Q: The target is a CENP-V/GFA domain-containing protein, and the binder is a nanobody, numbered sequentially along its chain.

Target: MSNIGSCLCHKVKFSVPCEIKTVYHCHCSLCRKQTGTGANAATLVKENQFKWLMGKEYVATYKKETGFTSSFCNRCGSPVPNKINGTNYMWIPLGLLEQPFKPDLKLNFCIESKHDWVVLGDAHKNFAHLPELEEFLKFFE

Starting nanobody: QVQLVESGGGLVQAGGSLRLSCAASGSTLRNHEVGWYRQAPGKQRELVAAIIPGWNTNYADSVKGRFTLSRDNAKNTVYLQMNSLKPEDTAVYYCNVEEDPGYWGQGTQVTVSS

The two are predicted to dock like this:
Amino acid sequence: MSNIGSCLCHKVKFSVPCEIKTVYHCHCSLCRKQTGTGANAATLVKENQFKWLMGKEYVATYKKETGFTSSFCNRCGSPVPNKINGTNYMWIPLGLLEQPFKPDLKLNFCIESKHDWVVLGDAHKNFAHLPELEEFLKFFE
Amino acid sequence: QVQLVESGGGLVQAGGSLRLSCAASGSTLRNHEVGWYRQAPGKQRELVAAIIPGWNTNYADSVKGRFTLSRDNAKNTVYLQMNSLKPEDTAVYYCNVEEDPGYWGQGTQVTVSS
Repeated sequence: MSNIGSCLCHKVKFSVPCEIKTVYHCHCSLCRKQTGTGANAATLVKENQFKWLMGKEYVATYKKETGFTSSFCNRCGSPVPNKINGTNYMWIPLGLLEQPFKPDLKLNFCIESKHDWVVLGDAHKNFAHLPELEEFLKFFE
Repeated sequence: QVQLVESGGGLVQAGGSLRLSCAASGSTLRNHEVGWYRQAPGKQRELVAAIIPGWNTNYADSVKGRFTLSRDNAKNTVYLQMNSLKPEDTAVYYCNVEEDPGYWGQGTQVTVSS
């Protein structure tokens, strides 16, 4: 089954032709500012399990001096998938996925940095912090 | 209240090494973007190195291969190992954490003599 995602204006589309088993919410300040919400709700998939279907020319990327990147549709502003530099993983914003799915593992990271107005849903594991990149990626293998 | 205290600066001859430390209280550094910046007299502050949760460490081109950023989560401290120092590395080095709002330390002087 292929998972299809699209931005708000539908000009950017992508597919993830694999089962999405692990999802997470990250409450760190960068994730909150990237999304404009209380958390970044996402999954990671291997680059070879990701395909742009249309509208890649509408994808713009903001790059902080520190190396953080945020890709978005330049027509409607939706955060869209972007590669995590130095890895073979793509970051996938869950809100763009059009088909329902049921993950096996739901995680909360950086809950120590969560704003008080955020309501946490049920999750299998809650972490005060985000692990180092290598350990973080192991959740998505 | 977040406080960042830099240490480890000093005078060193060209080719030498120093290790800078940034110890934090009131903030858990592993949850945030943490960076080392430097400012030489009459120059603008520039990024040296940054570590971001869930991302790779990033270095300015001028220091790649010579400087290494690391973090000790148990001590809530970020380190900058500076090797093969050059006179142009002379500056006040500042630690920064990008929390809401961002916070800066008072800086530590690094002076590299030829």

How does the starting design sit?

A: CDR1 lies against target E112 and H129, and its E33 forms a salt bridge with target K64. CDR2 covers the target's T66 to F68 stretch and reaches L130. Binder R71 pairs with target E132, and D100 in CDR3 with target R32 and K33. All structures and binding effects here are model predictions, not experimental findings.

Q: What do T28I and N31R do together?

A: Both original residues hydrogen-bond to target E112 and rest against H129. The mutant is predicted to bind much more weakly. No reliable pose emerges, so neither substitution can be singled out.

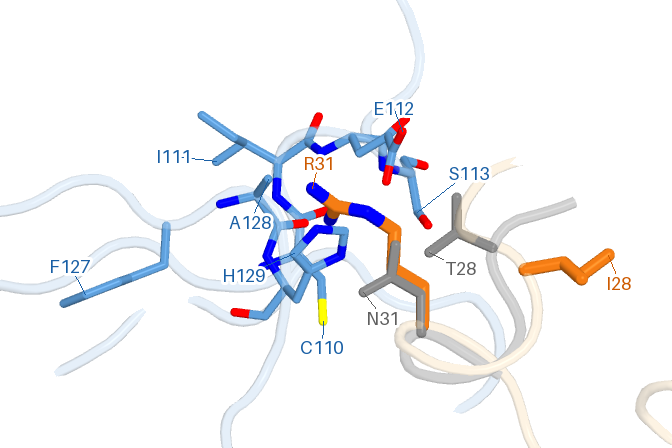
N31R and T28I, overlaid on the earlier pose near target E112 and H129, with old side chains gray, new ones orange and target residues blue. The close-ups each come from a single predicted structure, whose polar contacts are dashed; the text goes by what most predictions agree on, which may be fewer bonds.

Q: And I52Y with N58K?

A: I52 touches target T66 and F68, while N58 bonds to the target's E65 backbone and contacts T66 and G67. Predicted binding is reduced. Y52 adds hydrogen bonds to the target's T66 to F68 backbone, but binder N31 loses its bonds to target E112 and H129, which may outweigh the gain.

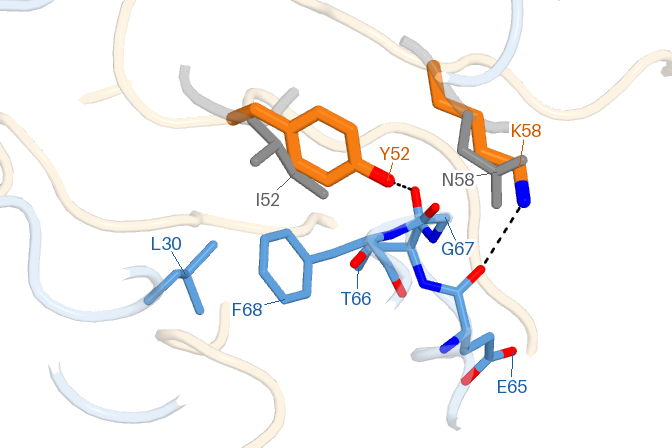
I52Y and N58K beside target E65 to F68.

Q: What about N31D with P53W?

A: N31 bonds to target E112 and H129, and P53 touches only target L130. The modelled interaction gets stronger, and this mutant becomes the parent. W53 spreads across target C28, L30, C31, F68 and L130, plausibly filling a hydrophobic patch that proline barely reaches. D31 bonds to target H129 and the L130 backbone, despite the like charge of nearby E112. Either substitution could contribute.

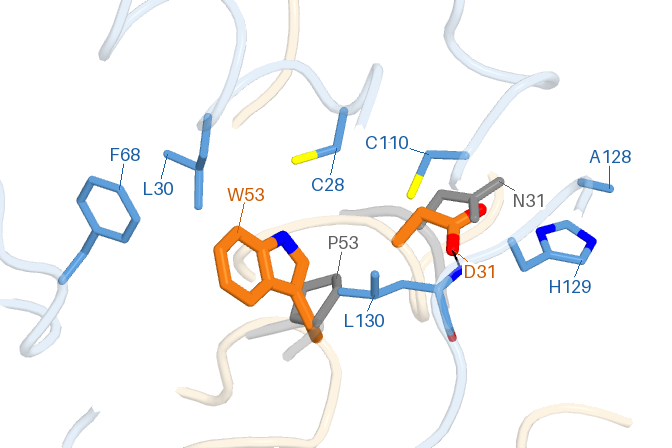
N31D and P53W among target C28, L30, F68, H129 and L130.

Q: How does H32Y with N58W compare?

A: H32 grazes target S29 and S113; N58 holds the target's E65 backbone and touches T66. The pair is predicted to destabilize the complex greatly. W58 keeps those contacts and Y32 leans on target S29, but binder T28 and R30 lose hydrogen bonds, perhaps because the larger rings displace CDR1.

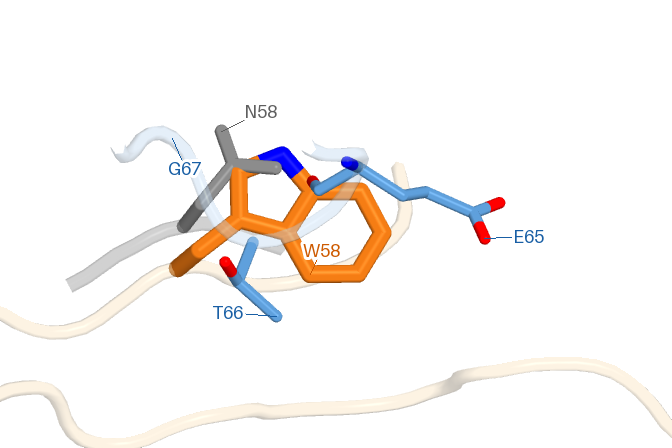
N58W beside target E65, T66 and G67.

Q: What happens with D31E and G54H?

A: D31 contacts target C110, H129 and L130, while G54 only skims target E132. This mutant is predicted to bind more weakly. E31 preserves those contacts and H54 bonds to the target's L130 to E132 backbone. However, binder T28 loses its hold and W53 leaves target C31, so the added bulk may disturb its neighbours.

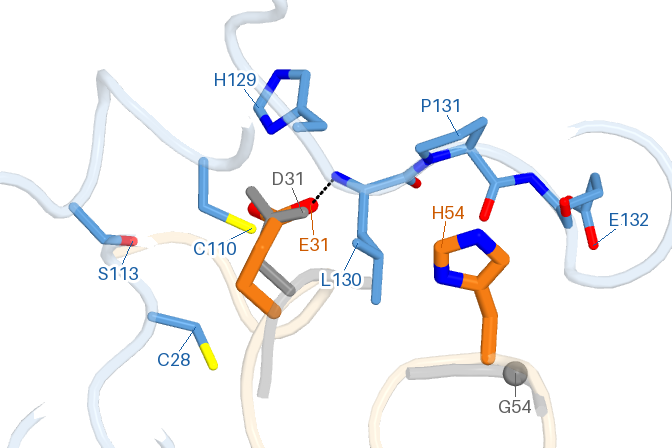
D31E and G54H near target C110 and H129 to E132.

Q: And D31Y with E99D?

A: D31 bonds to target H129 and the L130 backbone; E99 hardly reaches target S29. Predicted binding is sharply reduced. D99 remains peripheral, while Y31 bonds to target E112 instead of the aspartate's partners, and binder T28 disengages. The ring may be too large here.

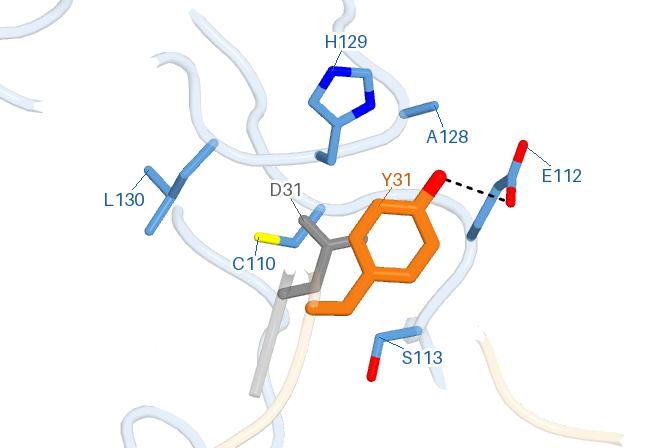
D31Y near target E112, H129 and L130.

Q: What about R30Y with D31L?

A: Both parent residues touch target H129 and bond to the L130 backbone. The modelled interaction gets much weaker. The pose shifts, both new side chains meet target E112, and binder W53 leaves target L30. Leucine's side chain cannot hydrogen-bond, and losing the links to target L130 probably matters.

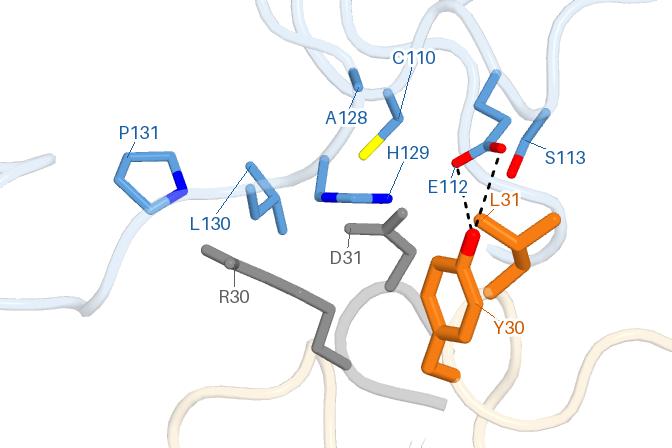
D31L and R30Y near target E112, H129 and L130.

Q: What does T28Q do alone?

A: T28 bonds to target E112 and rests on H129. Predicted binding is essentially unchanged, and the parent stays. Q28 keeps only the H129 contact, suggesting that the hydrogen bond is dispensable. Its loss alone is therefore unlikely to explain the earlier setbacks.

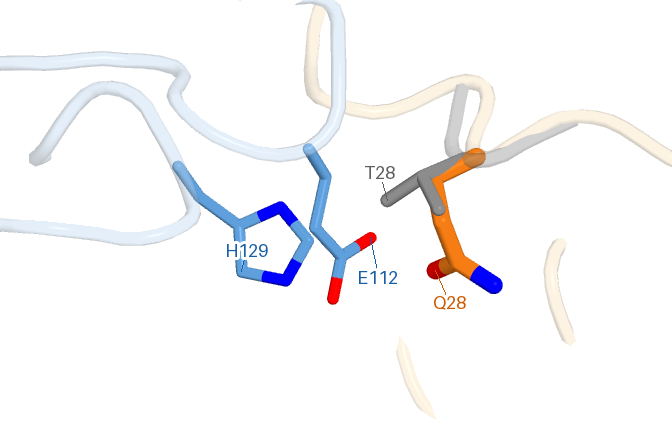
T28Q beside target E112 and H129.

Q: And I52K with G54P?

A: I52 sits against target F68, and G54 skims target E132. The mutant is predicted to bind far more weakly. K52 makes almost no contact, and although P54 meets target L130 and L133, binder W53 loses target C28, L30 and C31. Either a charge beside the hydrophobic patch or a stiffened loop could dislodge the tryptophan.

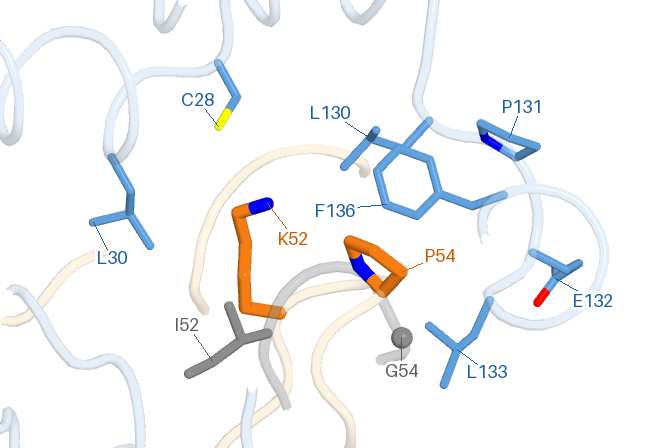
I52K and G54P near target C28, L30 and L130 to L133.

Q: How do A50E and E99S fare?

A: A50 lies against target T66, while E99 has little contact with target S29. Together they are predicted to destabilize the complex severely. There is no dependable pose to inspect, though a long, charged side chain may not fit where alanine does.

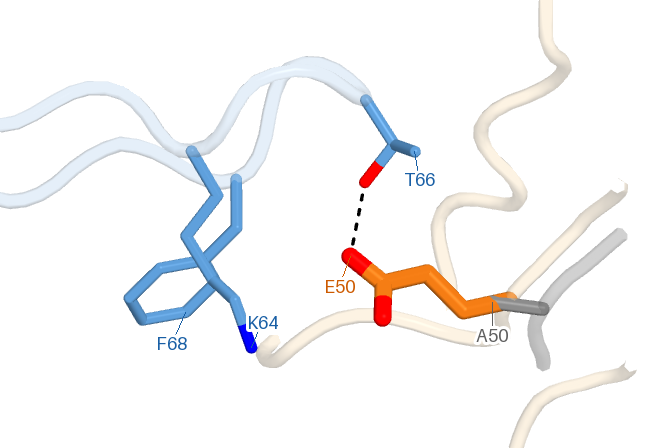
A50E near target K64, T66 and F68.

Q: What about H32L with W55D?

A: H32 grazes target S29 and S113. W55 covers target L130, L133 and F136 and bonds to the P131 backbone. The modelled interaction gets weaker. L32 still makes little contact. D55 forms backbone hydrogen bonds but gives up the hydrophobic cover and puts a negative charge beside target E132, both likely costs.

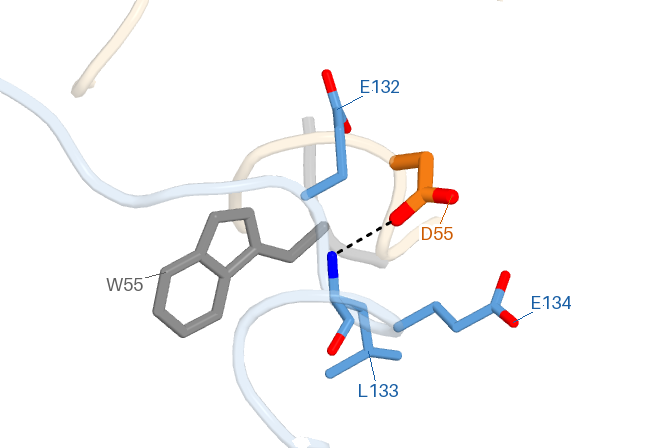
W55D near target E132, L133 and E134, with the old binder overlaid on the new pose.

Q: And I52E with E98S?

A: I52 contacts target F68, and the backbone of E98 bonds to target S29. Predicted binding is greatly reduced. The model finds no convincing pose. A carboxylate may be poorly suited beside that phenylalanine, but E98S could share the cost.

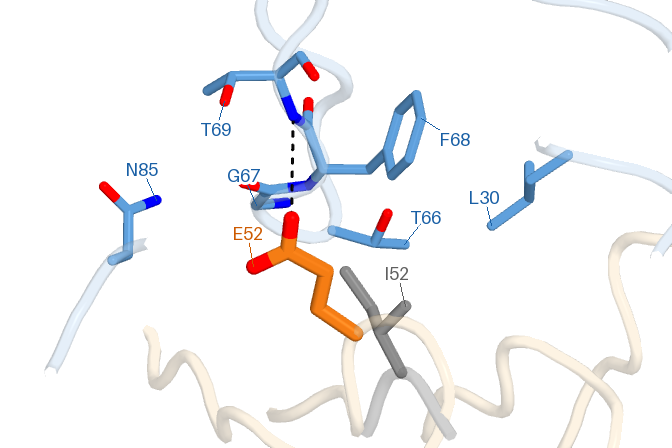
I52E near target L30, T66 and F68.

Q: What does N56L do alone?

A: N56 bonds to the backbone of target N85. The substitution is predicted to stabilize the complex, so it joins the parent. L56 lies against target G67, and binder I52 regains target T66. Glycine leaves its backbone exposed, and covering it with a nonpolar side chain seems worth more than the lost hydrogen bond.

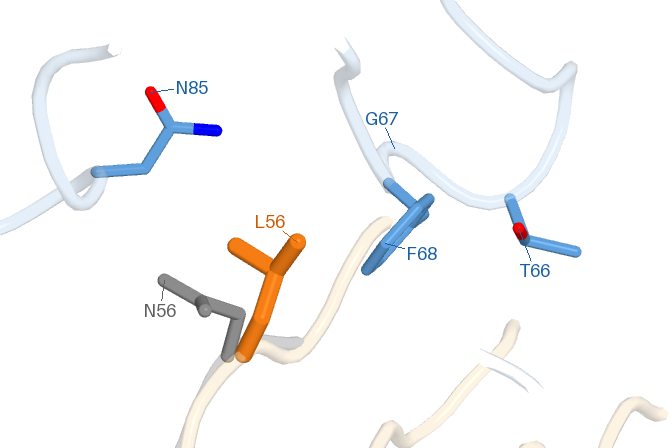
N56L near target G67 and N85.

Q: What happens with I52F and G54D?

A: I52 touches target T66 and F68; G54 skims target E132. The mutant is predicted to bind more weakly. F52 moves to target L30 and L130, while binder W53 loses target C28 and L30, suggesting that the rings compete for space. D54 bonds to the target's L133 backbone but may be repelled by E132.

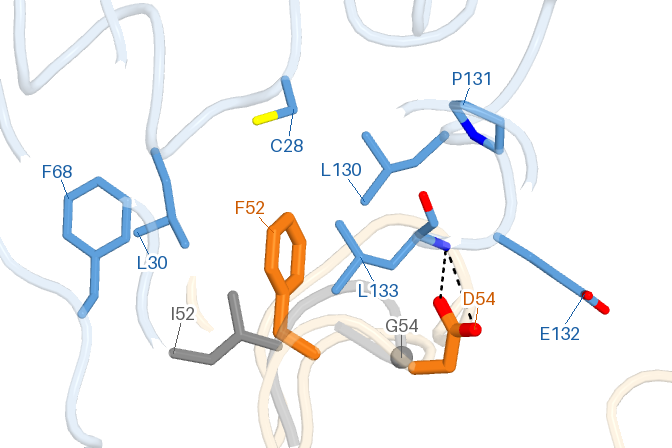
I52F and G54D near target L30, F68, L130 and E132.

Q: And R30K with A50R?

A: R30 contacts target H129 and the L130 backbone, and A50 meets target T66. The modelled interaction gets far weaker. With no trustworthy pose, the cause is uncertain, but as with A50E, a large charged residue replaces a small one.

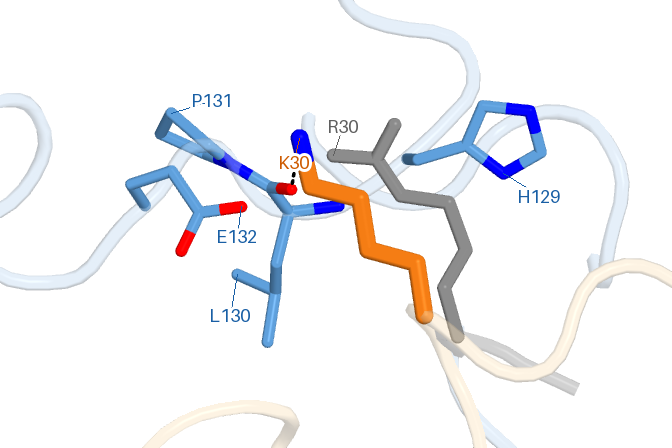
R30K beside target H129 to E132.

Q: What about H32N with L56I?

A: H32 only brushes target S29 and S113, and L56 covers target G67. Predicted binding is improved, and both pass into the parent. N32 bonds to target S29, I56 stays on target G67, and binder E33 and W55 pick up target L30 and E132, respectively. The new hydrogen bond is a plausible reason, though the substitutions are not tested separately.

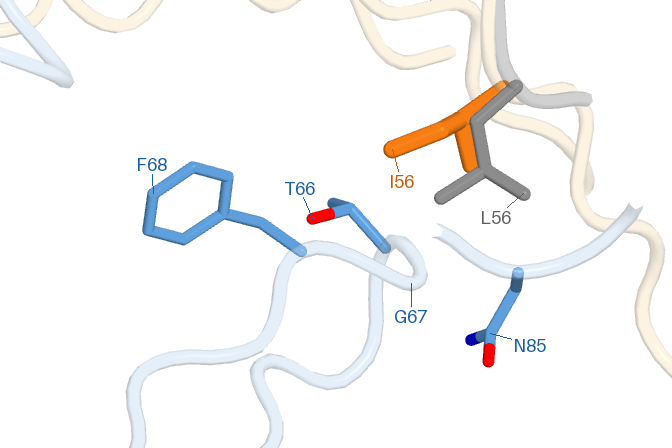
L56I near target T66, G67 and F68.

Q: How do T28L and R30S compare?

A: Both parent residues touch target H129, with T28 bonding to target E112 and R30 to the L130 backbone. The pair is predicted to destabilize the complex. L28 keeps target H129, but S30 makes no lasting contact, and binder N32 and I56 lose theirs. Since T28Q is tolerated, losing the arginine's reach is the likelier cause.

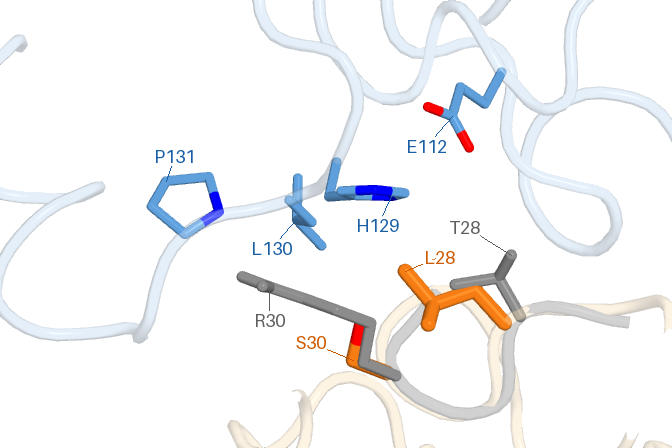
T28L and R30S near target E112, H129 and L130.

Q: And W53P, which restores the starting residue?

A: W53 spans target C28, L30, F68 and L130. The mutant is predicted to bind much more weakly. P53 touches only target L30, and binder I56 leaves target G67. This single substitution shows how heavily the modelled interface depends on the tryptophan, probably because it fills the hydrophobic patch.

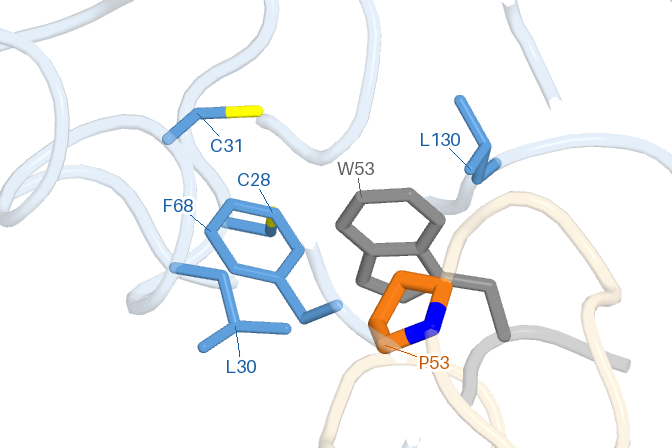
W53P among target C28, L30, C31, F68 and L130.

Q: Which design is best overall?

A: The one carrying N31D, H32N, P53W and N56I. It is predicted to bind far more tightly than the start, with a confidently modelled interface.

Final nanobody: QVQLVESGGGLVQAGGSLRLSCAASGSTLRDNEVGWYRQAPGKQRELVAAIIWGWITNYADSVKGRFTLSRDNAKNTVYLQMNSLKPEDTAVYYCNVEEDPGYWGQGTQVTVSS

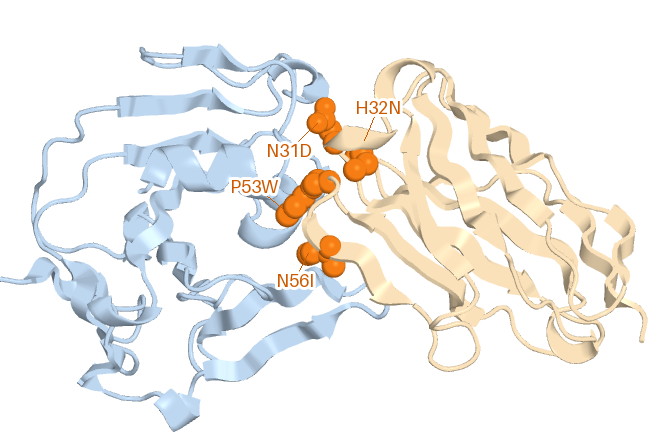
The final complex, with the target pale blue, the binder pale orange and side chains that differ from the start as orange spheres.

Q: What does this target want from a binder?

A: The predictions favor a hydrophobic CDR2: tryptophan at binder position 53 over target C28, L30, F68 and L130, and leucine or isoleucine at 56 against target G67. These have the clearest support. Paired substitutions also favor keeping W55 on target L130, L133 and F136, with compact A50, I52 and G54 nearby.

Around that core, they favor polar side chains: binder R30 and D31 at target H129 and L130, N32 at target S29, and N58 at the target's E65 backbone. Position 28 tolerates glutamine. The salt bridges of binder E33, R71 and D100 remain in the final design but are untested.

The mutants argue against charges at binder positions 50 and 52, acids beside target E132, and bulky residues at 31, 32, 52 or 54, although these changes all come in pairs. Extra hydrogen bonds do not ensure better predicted binding when W53 or CDR1 loses contact elsewhere.